A glycine just past the end of a helix is the most distinctive residue of this site: with no side chain, it leaves its backbone open to an approaching partner. It belongs to the target, a type II toxin-antitoxin system MqsR family toxin from Clostridiaceae. Every structure and outcome here is a computational prediction, and none comes from an experiment.

Target sequence: MITGSWIEDPESVEAFLVEMKNRIQDSYENVKIIKRMRSEDKTFNFQVQYGLTHEIICKELLKLDISNYCYTDNDYDSKRGGVVWIFGQTLIYPGIYSYPEVYIKLKLNSKVICLSFHEKEYPLEYPYN

Starting design, a 63-residue minibinder: MRRLTPEEREAIRRRAAAVYREFGLEGLEKFNDNLRRNARREGIDPADITLEDLLDYAREHPQ

Modelled complex:
């Protein structure tokens, strides 16, 4: 098995957030939500259930700050490797719902790759909250 | 059981219209099912919002 997850220092997390937000602010088309097979696509199912359009996800990513950071991990799904960044957030919905705590997995290339955006499946810890 | 305010209903209708534009009728149906489930859990009368109302609204506000 490969190396486990780790906690990046605050300066590195802030640098990631700045770079991510710059790409999103340039264009929401710079956010790519990764699709999987429908029966296994937790993000798609979460999106339709909670009305999370592409635009809304982009706006939620723009709200992330260091207090939302959870951990960094290796990208086990990529042939080229790289790292993924995990954040958590409770969505704010006008009116009638408590939204669950959301697990957000991101990778940064020339674009913002959103690998996951769905309800957490285990407790999330926030080292800088 | 509390009722939705007009502002809450309008916000829901706008969100549903966006869902319909991006994900079609299947998405809107799933959104409405989840909306009603969560409303019941939260003690909100789900009768204020129906799939027909959401679909009618989406068709009247196509973009």
């Amino acid at each position: 098995m490969i190396t486990g997850s780790w906690i990046e220092d605050p300066e590195s997390v802030e640098a990631f957030l700045v770079e991510m937000k710059n790409r999103i602010q340039d264009s929401y088309e710079n956010v790519k939500i990764i699709k999987r097979m429908r029966s296994e696509d937790k993000t798609f199912n979460f999106q339709v259930q909670y009305g999370l359009t592409h635009e809304i996800i982009c706006k939620e990513l723009l709200k992330l700050d260091i207090s939302n950071y959870c951990y960094t991990d290796n990208d086990y799904d990529s042939k080229r490797g790289g790292v993924v960044w995990i954040f958590g957030q409770t969505l704010i919905y006008p009116g009638i719902y408590s939204y669950p705590e959301v697990y957000i997995k991101l990778k940064l290339n020339s674009k913002v790759i959103c690998l996951s955006f769905h309800e957490k499946e285990y407790p999330l810890e926030y080292p800088y909250n | 059981m509390r009722r939705l305010t007009p502002e809450e209903r309008e916000a829901i209708r706008r969100r549903a219209a966006a869902v319909y534009r991006e994900f079609g009728l299947e998405g809107l149906e799933k959104f409405n099912d989840n909306l009603r489930r969560n409303a019941r859990r939260e003690g909100i009368d789900p009768a204020d919002i129906t799939l027909e109302d959401l679909l009618d609204y989406a068709r009247e506000h196509p973009q």

The binder's first two helices lie across that glycine, Gly51, and reach a target loop containing Ile96 and Tyr97. Each round alters the baseline, the best design so far.

Round 1 changes alanine 18 to arginine, which seems to diminish predicted affinity. In the binder's first helix, the alanine only grazes the target's Thr53. Arginine forms a salt bridge with target Glu55, but binder Arg2 loses its hydrogen bond to the backbone of target Gly95, and binder Arg15 leaves target Ile56. The new charge pair apparently fails to offset the disturbance, so the baseline stands.

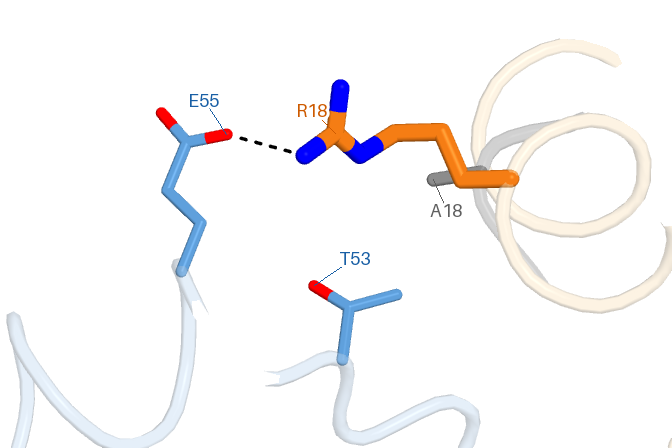
Alanine 18 to arginine near Thr53 and Glu55, with the old side chain gray, the new one orange and target residues blue. Each close-up shows one of several predicted models, with close polar atoms joined by dashes; a bond that most other predictions lack is treated as absent in the text.

In round 2, carrying glutamate 26 to aspartate, the binder forms a predicted interaction that roughly matches the baseline's. This second-helix glutamate only brushes target Arg38, and the shorter aspartate makes no lasting contact. Binder Leu35 also slips off target Tyr97. There was probably little to lose at position 26, and glutamate stays.

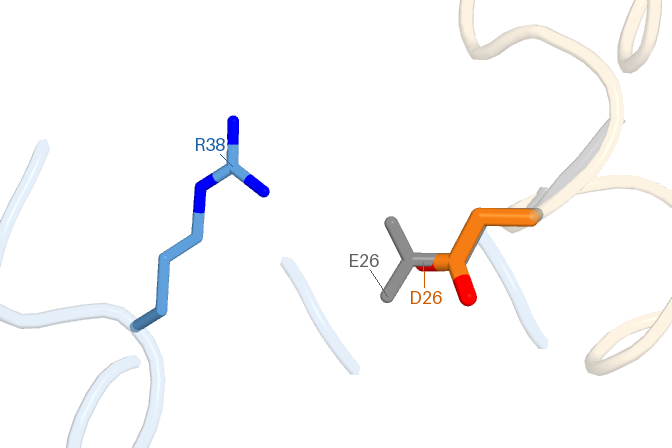
Glutamate 26 to aspartate, with target Arg38.

Round 3's variant, arginine 15 to methionine, looks like a worse binder than the baseline in the model. From the first helix, arginine hydrogen-bonds to the backbone of target Tyr50 and lies against Gly51, Ile56 and Tyr93. Methionine keeps only the Tyr93 contact, and binder Arg2 again loses its bond. Arginine's combination of length and a polar tip seems to matter, and it is retained.

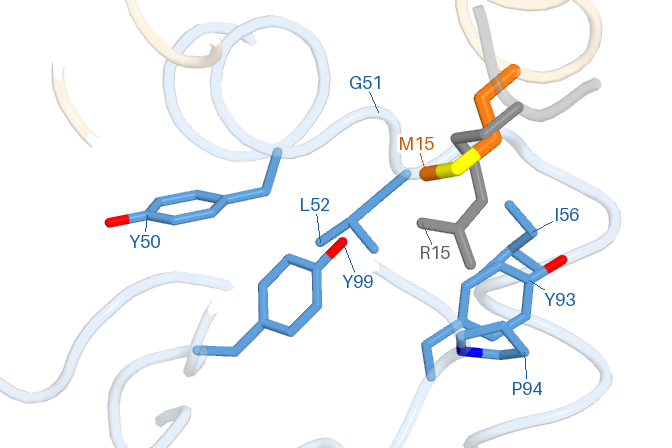
Arginine 15 to methionine, with target Tyr50, Gly51, Ile56 and Tyr93.

Round 4 changes glutamate 42 to histidine and seems to leave predicted affinity intact. This second-helix position trades a hydrogen bond to target Ser98 for ring packing against Tyr97, while binder Glu26 gains a salt bridge with target Arg38. Gains and losses may cancel, and the change is not kept.

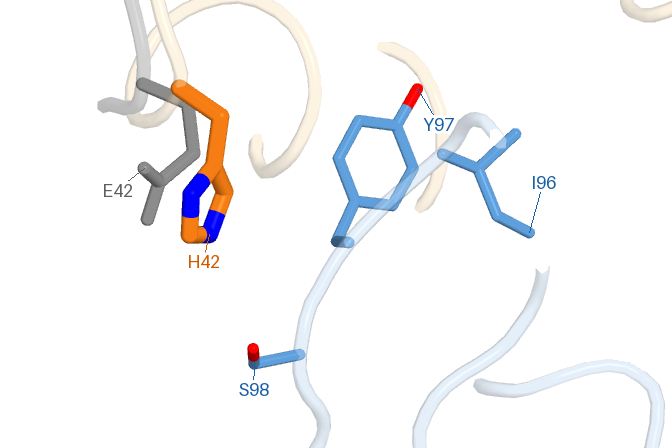
Glutamate 42 to histidine, with target Tyr97 and Ser98.

In round 5, carrying alanine 11 to leucine and asparagine 38 to methionine, the binder forms a stronger predicted interaction than the baseline. In the first helix, leucine just reaches target Pro94, where alanine had no consistent contact. In the second, methionine rests on target Tyr97, as asparagine did. Binder Glu26 pairs with target Arg38, while binder Arg15 loses its bond to the backbone of target Tyr50. Greasier side chains plausibly suit the proline and tyrosine rings, though neither change can be credited alone. Both enter the baseline.

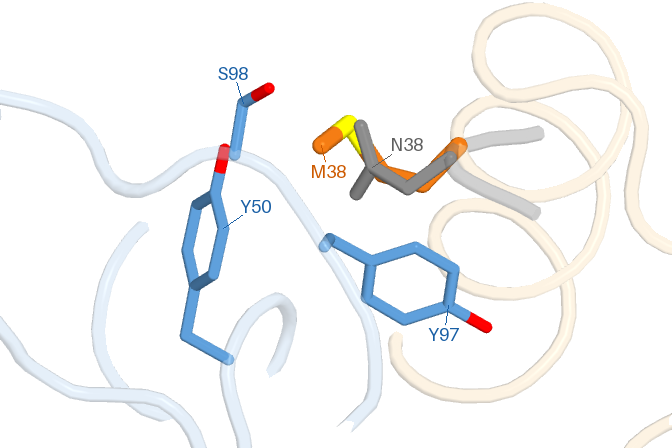
Asparagine 38 to methionine, with target Tyr50, Tyr97 and Ser98.

Round 6 tries alanine 18 to arginine on this new baseline, and the modelled variant looks like a much worse binder. Light contact with target Thr53 again gives way to a salt bridge with Glu55, this time with no losses elsewhere. The contacts do not explain the drop, and alanine stays.

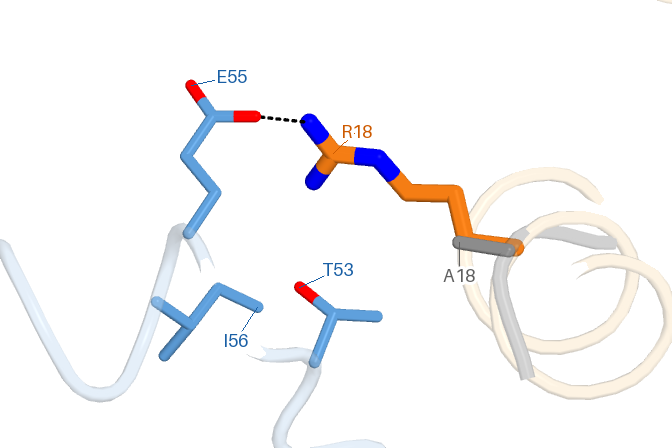
Alanine 18 to arginine, with target Thr53, Glu55 and Ile56.

Round 7 combines glutamate 22 to isoleucine with asparagine 34 to lysine, which seems to diminish predicted affinity sharply. In the baseline, the first-helix glutamate touches target Thr53 and bonds to the backbone of His54, while the second-helix asparagine lies against target Gln49 and bonds to its backbone. The variant cannot be placed reliably on the target, so its contacts are unknown. Either change could be responsible, and both are dropped.

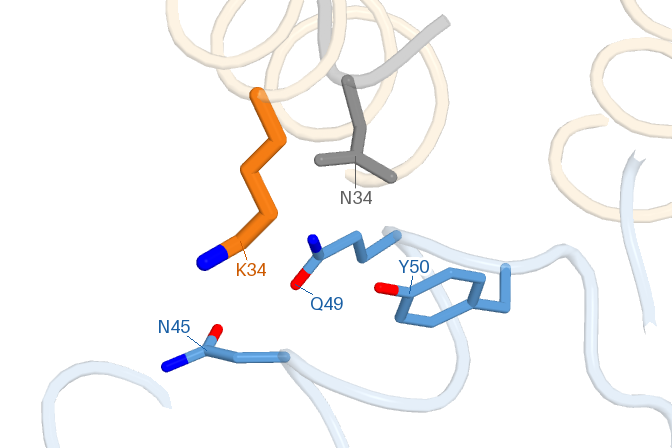
Asparagine 34 to lysine, with target Asn45, Gln49 and Tyr50.

In round 8, carrying glutamate 8 to phenylalanine, the binder forms a far weaker predicted interaction than the baseline. Early in the first helix, glutamate touches target Gly95, whereas the ring spreads over Pro94, Gly95 and Ile96. Binder Arg15 gains a hydrogen bond to target Tyr93, but binder Ile12 loses target Ile96. The ring may be displacing a better-fitting neighbor, and it is discarded.

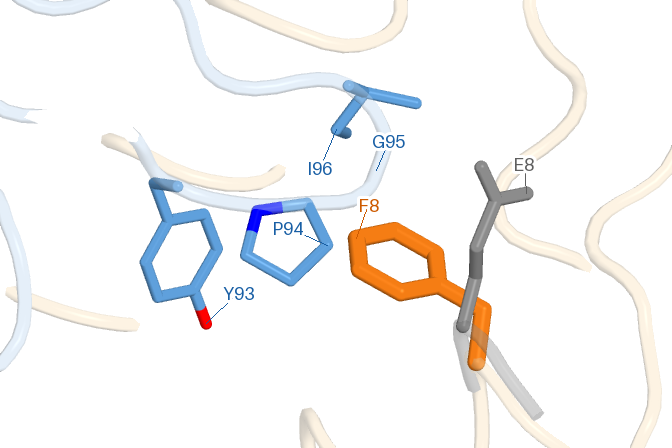
Glutamate 8 to phenylalanine, with target Pro94, Gly95 and Ile96.

Round 9's variant, valine 19 to histidine, is predicted to be a much worse binder than the baseline. Valine sits in the first helix directly against target Gly51, and with histidine no trustworthy binding arrangement emerges. So close an approach to the backbone probably leaves no room for a ring. Valine stays.

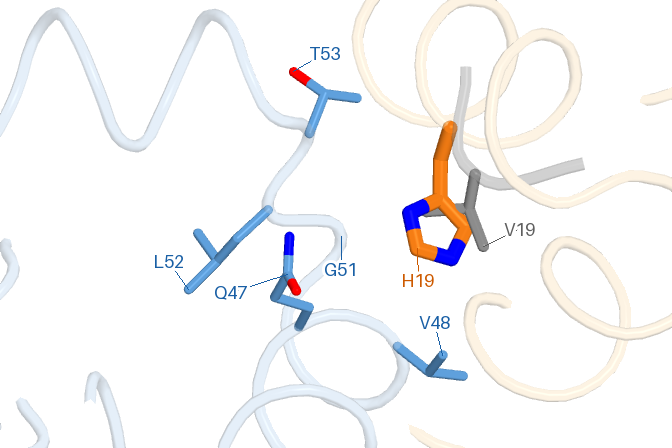
Valine 19 to histidine, with target Val48, Gly51 and Thr53.

Round 10 changes phenylalanine 31 to histidine, which seems to enhance predicted affinity. From the second helix, phenylalanine lies against target Tyr50 and Gly51. Histidine keeps the Tyr50 contact and adds hydrogen bonds to the backbone of Val48, Gln49 and Gly51. Binder Leu11, Ile12 and Arg15 also gain contact with target Tyr97. The end of a helix exposes unpaired backbone groups, which a polar ring can plausibly satisfy while still packing. His31 joins the baseline.

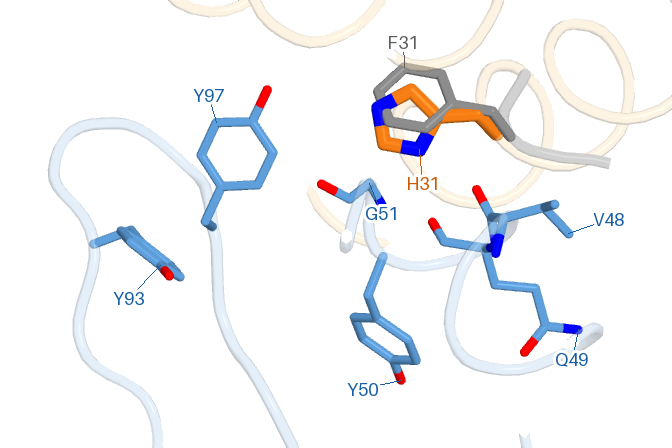
Phenylalanine 31 to histidine, with target Val48, Gln49, Tyr50 and Gly51.

In round 11, carrying valine 19 to tryptophan and glutamate 26 to aspartate, the binder forms a far weaker predicted interaction than the baseline. The model finds no dependable placement. Crowding at target Gly51 is the likelier cause, since histidine fared similarly there and aspartate alone was neutral. However, binder Glu26 now has a salt bridge with target Arg38 to lose, so aspartate may contribute. Neither change is kept.

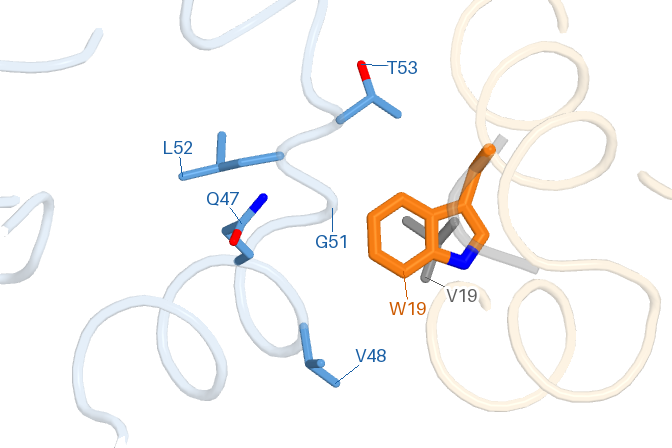
Valine 19 to tryptophan, with target Val48, Gly51 and Thr53.

Round 12's variant, glutamate 42 to glutamine, looks like a better binder than the baseline in the model. By now the glutamate rests on target Ile96. Glutamine keeps that contact and adds a hydrogen bond to the same residue's backbone. Binder Leu35 gains target Ile96, while binder Leu11 and Ile12 leave target Tyr97. An amide can donate a hydrogen bond where a carboxylate cannot, and it may have a reach that histidine lacked. Gln42 is carried forward.

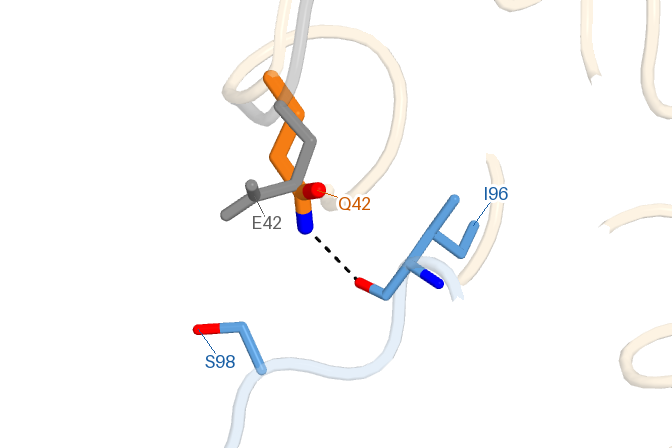
Glutamate 42 to glutamine, with target Ile96 and Ser98.

Round 13 changes glutamate 22 to asparagine and seems to diminish predicted affinity greatly. Glutamate lies against target Thr53 and His54 and bonds to the latter's backbone, whereas asparagine only skims Thr53. Binder Arg15 also loses target Ile56 and its bond to the Gly51 backbone. A carboxylate with sufficient reach probably anchors this edge of the interface, and glutamate remains.

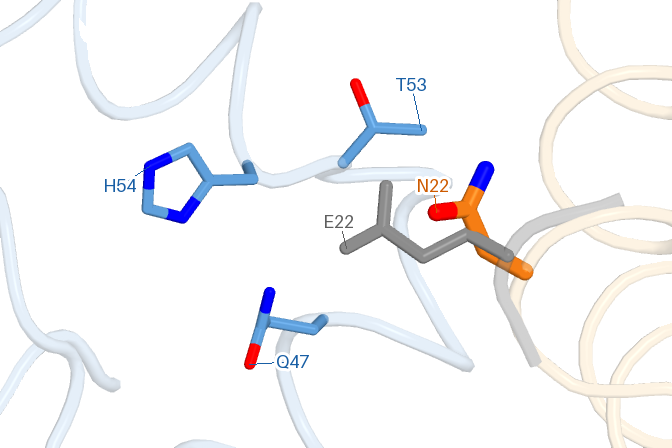
Glutamate 22 to asparagine, with target Thr53 and His54.

In round 14, carrying arginine 15 to isoleucine, the binder forms a weaker predicted interaction than the baseline. Arginine now hydrogen-bonds to target Tyr99 and the Gly51 backbone, and packs against Gly51, Ile56, Tyr93 and Tyr97. Isoleucine holds only Gly51 and Tyr97, presumably because it is short and nonpolar. The baseline is unchanged.

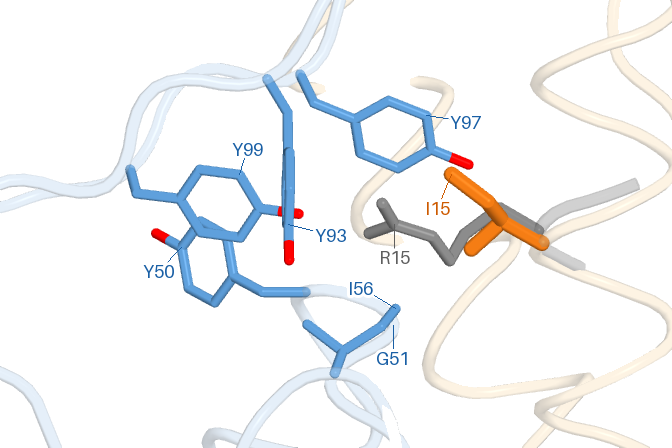
Arginine 15 to isoleucine, with target Gly51, Ile56, Tyr93, Tyr97 and Tyr99.

Round 15's variant, leucine 35 to asparagine, is predicted to be a worse binder than the baseline. This second-helix leucine covers target Ile96 and Tyr97. Asparagine still touches Tyr97 and hydrogen-bonds to it, but gives up Ile96. Binder Met38 leaves target Tyr50, and binder Lys30 comes near the like-charged target Arg38. A hydrogen bond seems a poor exchange for hydrophobic cover here, so leucine stays.

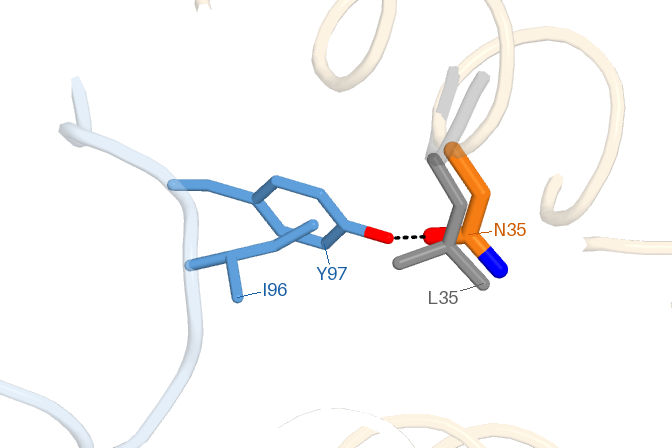
Leucine 35 to asparagine, with target Ile96 and Tyr97.

Round 16 changes alanine 18 to valine, which seems to diminish predicted affinity steeply. Valine presses more fully on target Thr53, but binder Glu22 loses its packing against target His54. Together with the arginine results, this suggests that extra bulk here unsettles the neighboring residues. Alanine is retained.

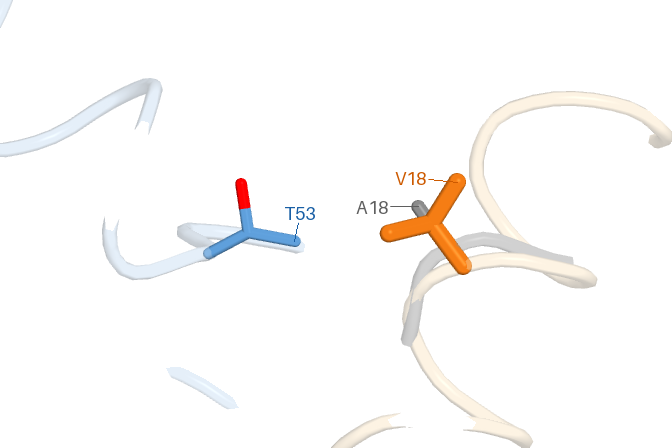
Alanine 18 to valine, with target Thr53.

In round 17, carrying isoleucine 12 to valine and glutamate 22 to arginine, the binder forms a far weaker predicted interaction than the baseline. In the first helix, firm contact with target Ile96 becomes a light touch on Ile96 and Tyr97. Arginine merely grazes target His54, without glutamate's backbone bond. Binder Leu11 gains target Tyr97, but binder Arg15 loses target Tyr93 and its Gly51 bond, and binder Phe23 leaves target Gln47. Losing the carboxylate fits round 13, though valine may share the blame. Both changes are dropped.

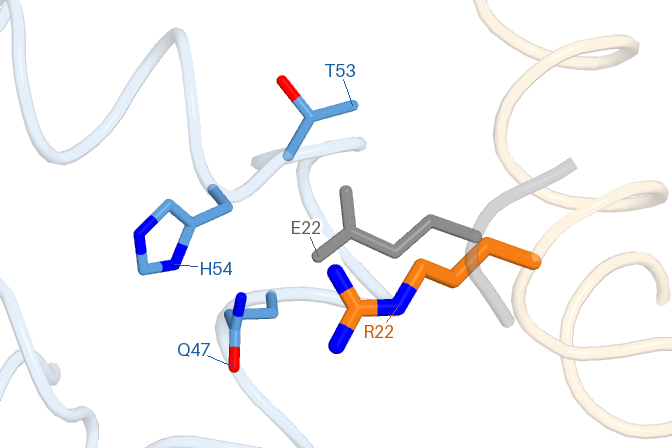
Glutamate 22 to arginine, with target Gln47, Thr53 and His54.

Round 18's variant, arginine 15 to tyrosine, looks like a worse binder than the baseline in the model. The ring packs against target Tyr93 and Tyr97 but reproduces none of arginine's hydrogen bonds. Binder Leu11 gains target Tyr97, while binder Glu22 loses its packing on target His54. Aromatic contact apparently cannot replace the long, flexible donor, and arginine stays.

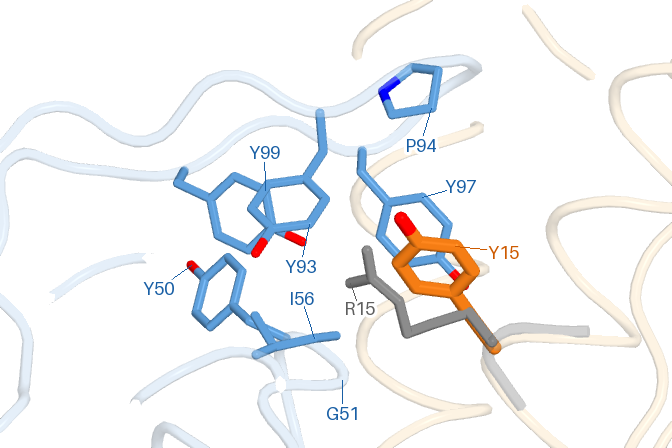
Arginine 15 to tyrosine, with target Gly51, Tyr93, Tyr97 and Tyr99.

Round 19 combines arginine 15 to methionine with histidine 31 to glutamine, which seems to diminish predicted affinity severely. Methionine touches target Tyr50 and Tyr93 without hydrogen bonding. Glutamine rests on target Val48 and keeps only that residue's backbone bond, and binder Arg37 loses a hydrogen bond to target Tyr50. Methionine alone was costly on an earlier baseline, so glutamine's share is uncertain. Neither is kept.

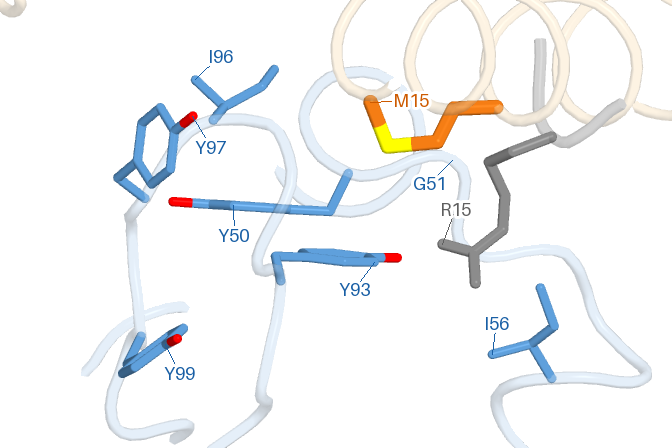
Arginine 15 to methionine, with target Tyr50, Gly51, Tyr93 and Tyr99.

The best design overall is the one from round 12, carrying Leu11, His31, Met38 and Gln42. It is predicted to bind far better than the starting design, with a confidently modelled interface.

Final sequence: MRRLTPEERELIRRRAAAVYREFGLEGLEKHNDNLRRMARRQGIDPADITLEDLLDYAREHPQ

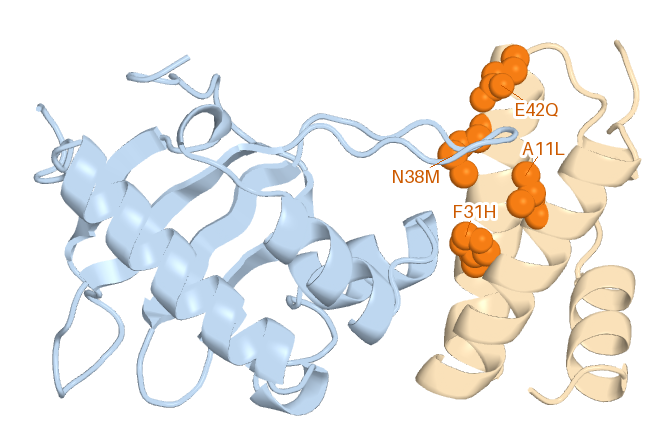
The final complex, with the target pale blue, the binder pale orange and side chains that differ from the start as orange spheres.

Against this target, the predictions favor side chains that hydrogen-bond to exposed backbone while packing closely. On the binder, that means histidine at 31 for the target's stretch from Val48 to Gly51, arginine at 15 for Gly51 and the nearby tyrosines, glutamate at 22 for His54, and glutamine at 42 for Ile96. They also favor hydrophobic cover for the target loop from Pro94 to Tyr97, supplied by binder Leu35 and the pair Leu11 and Met38, alongside Ile12. Binder Phe23 against target Phe44, Gln47 and Val48, and binder Asn34 against target Gln49, complete the core, though neither is tested alone.

The predictions disfavor anything larger than alanine at binder position 18, rings at 8 or 19, a polar residue at 35, and replacing Arg15 or Glu22. A new salt bridge or broader packing appears to be worth little when it dislodges a neighbor that already fits.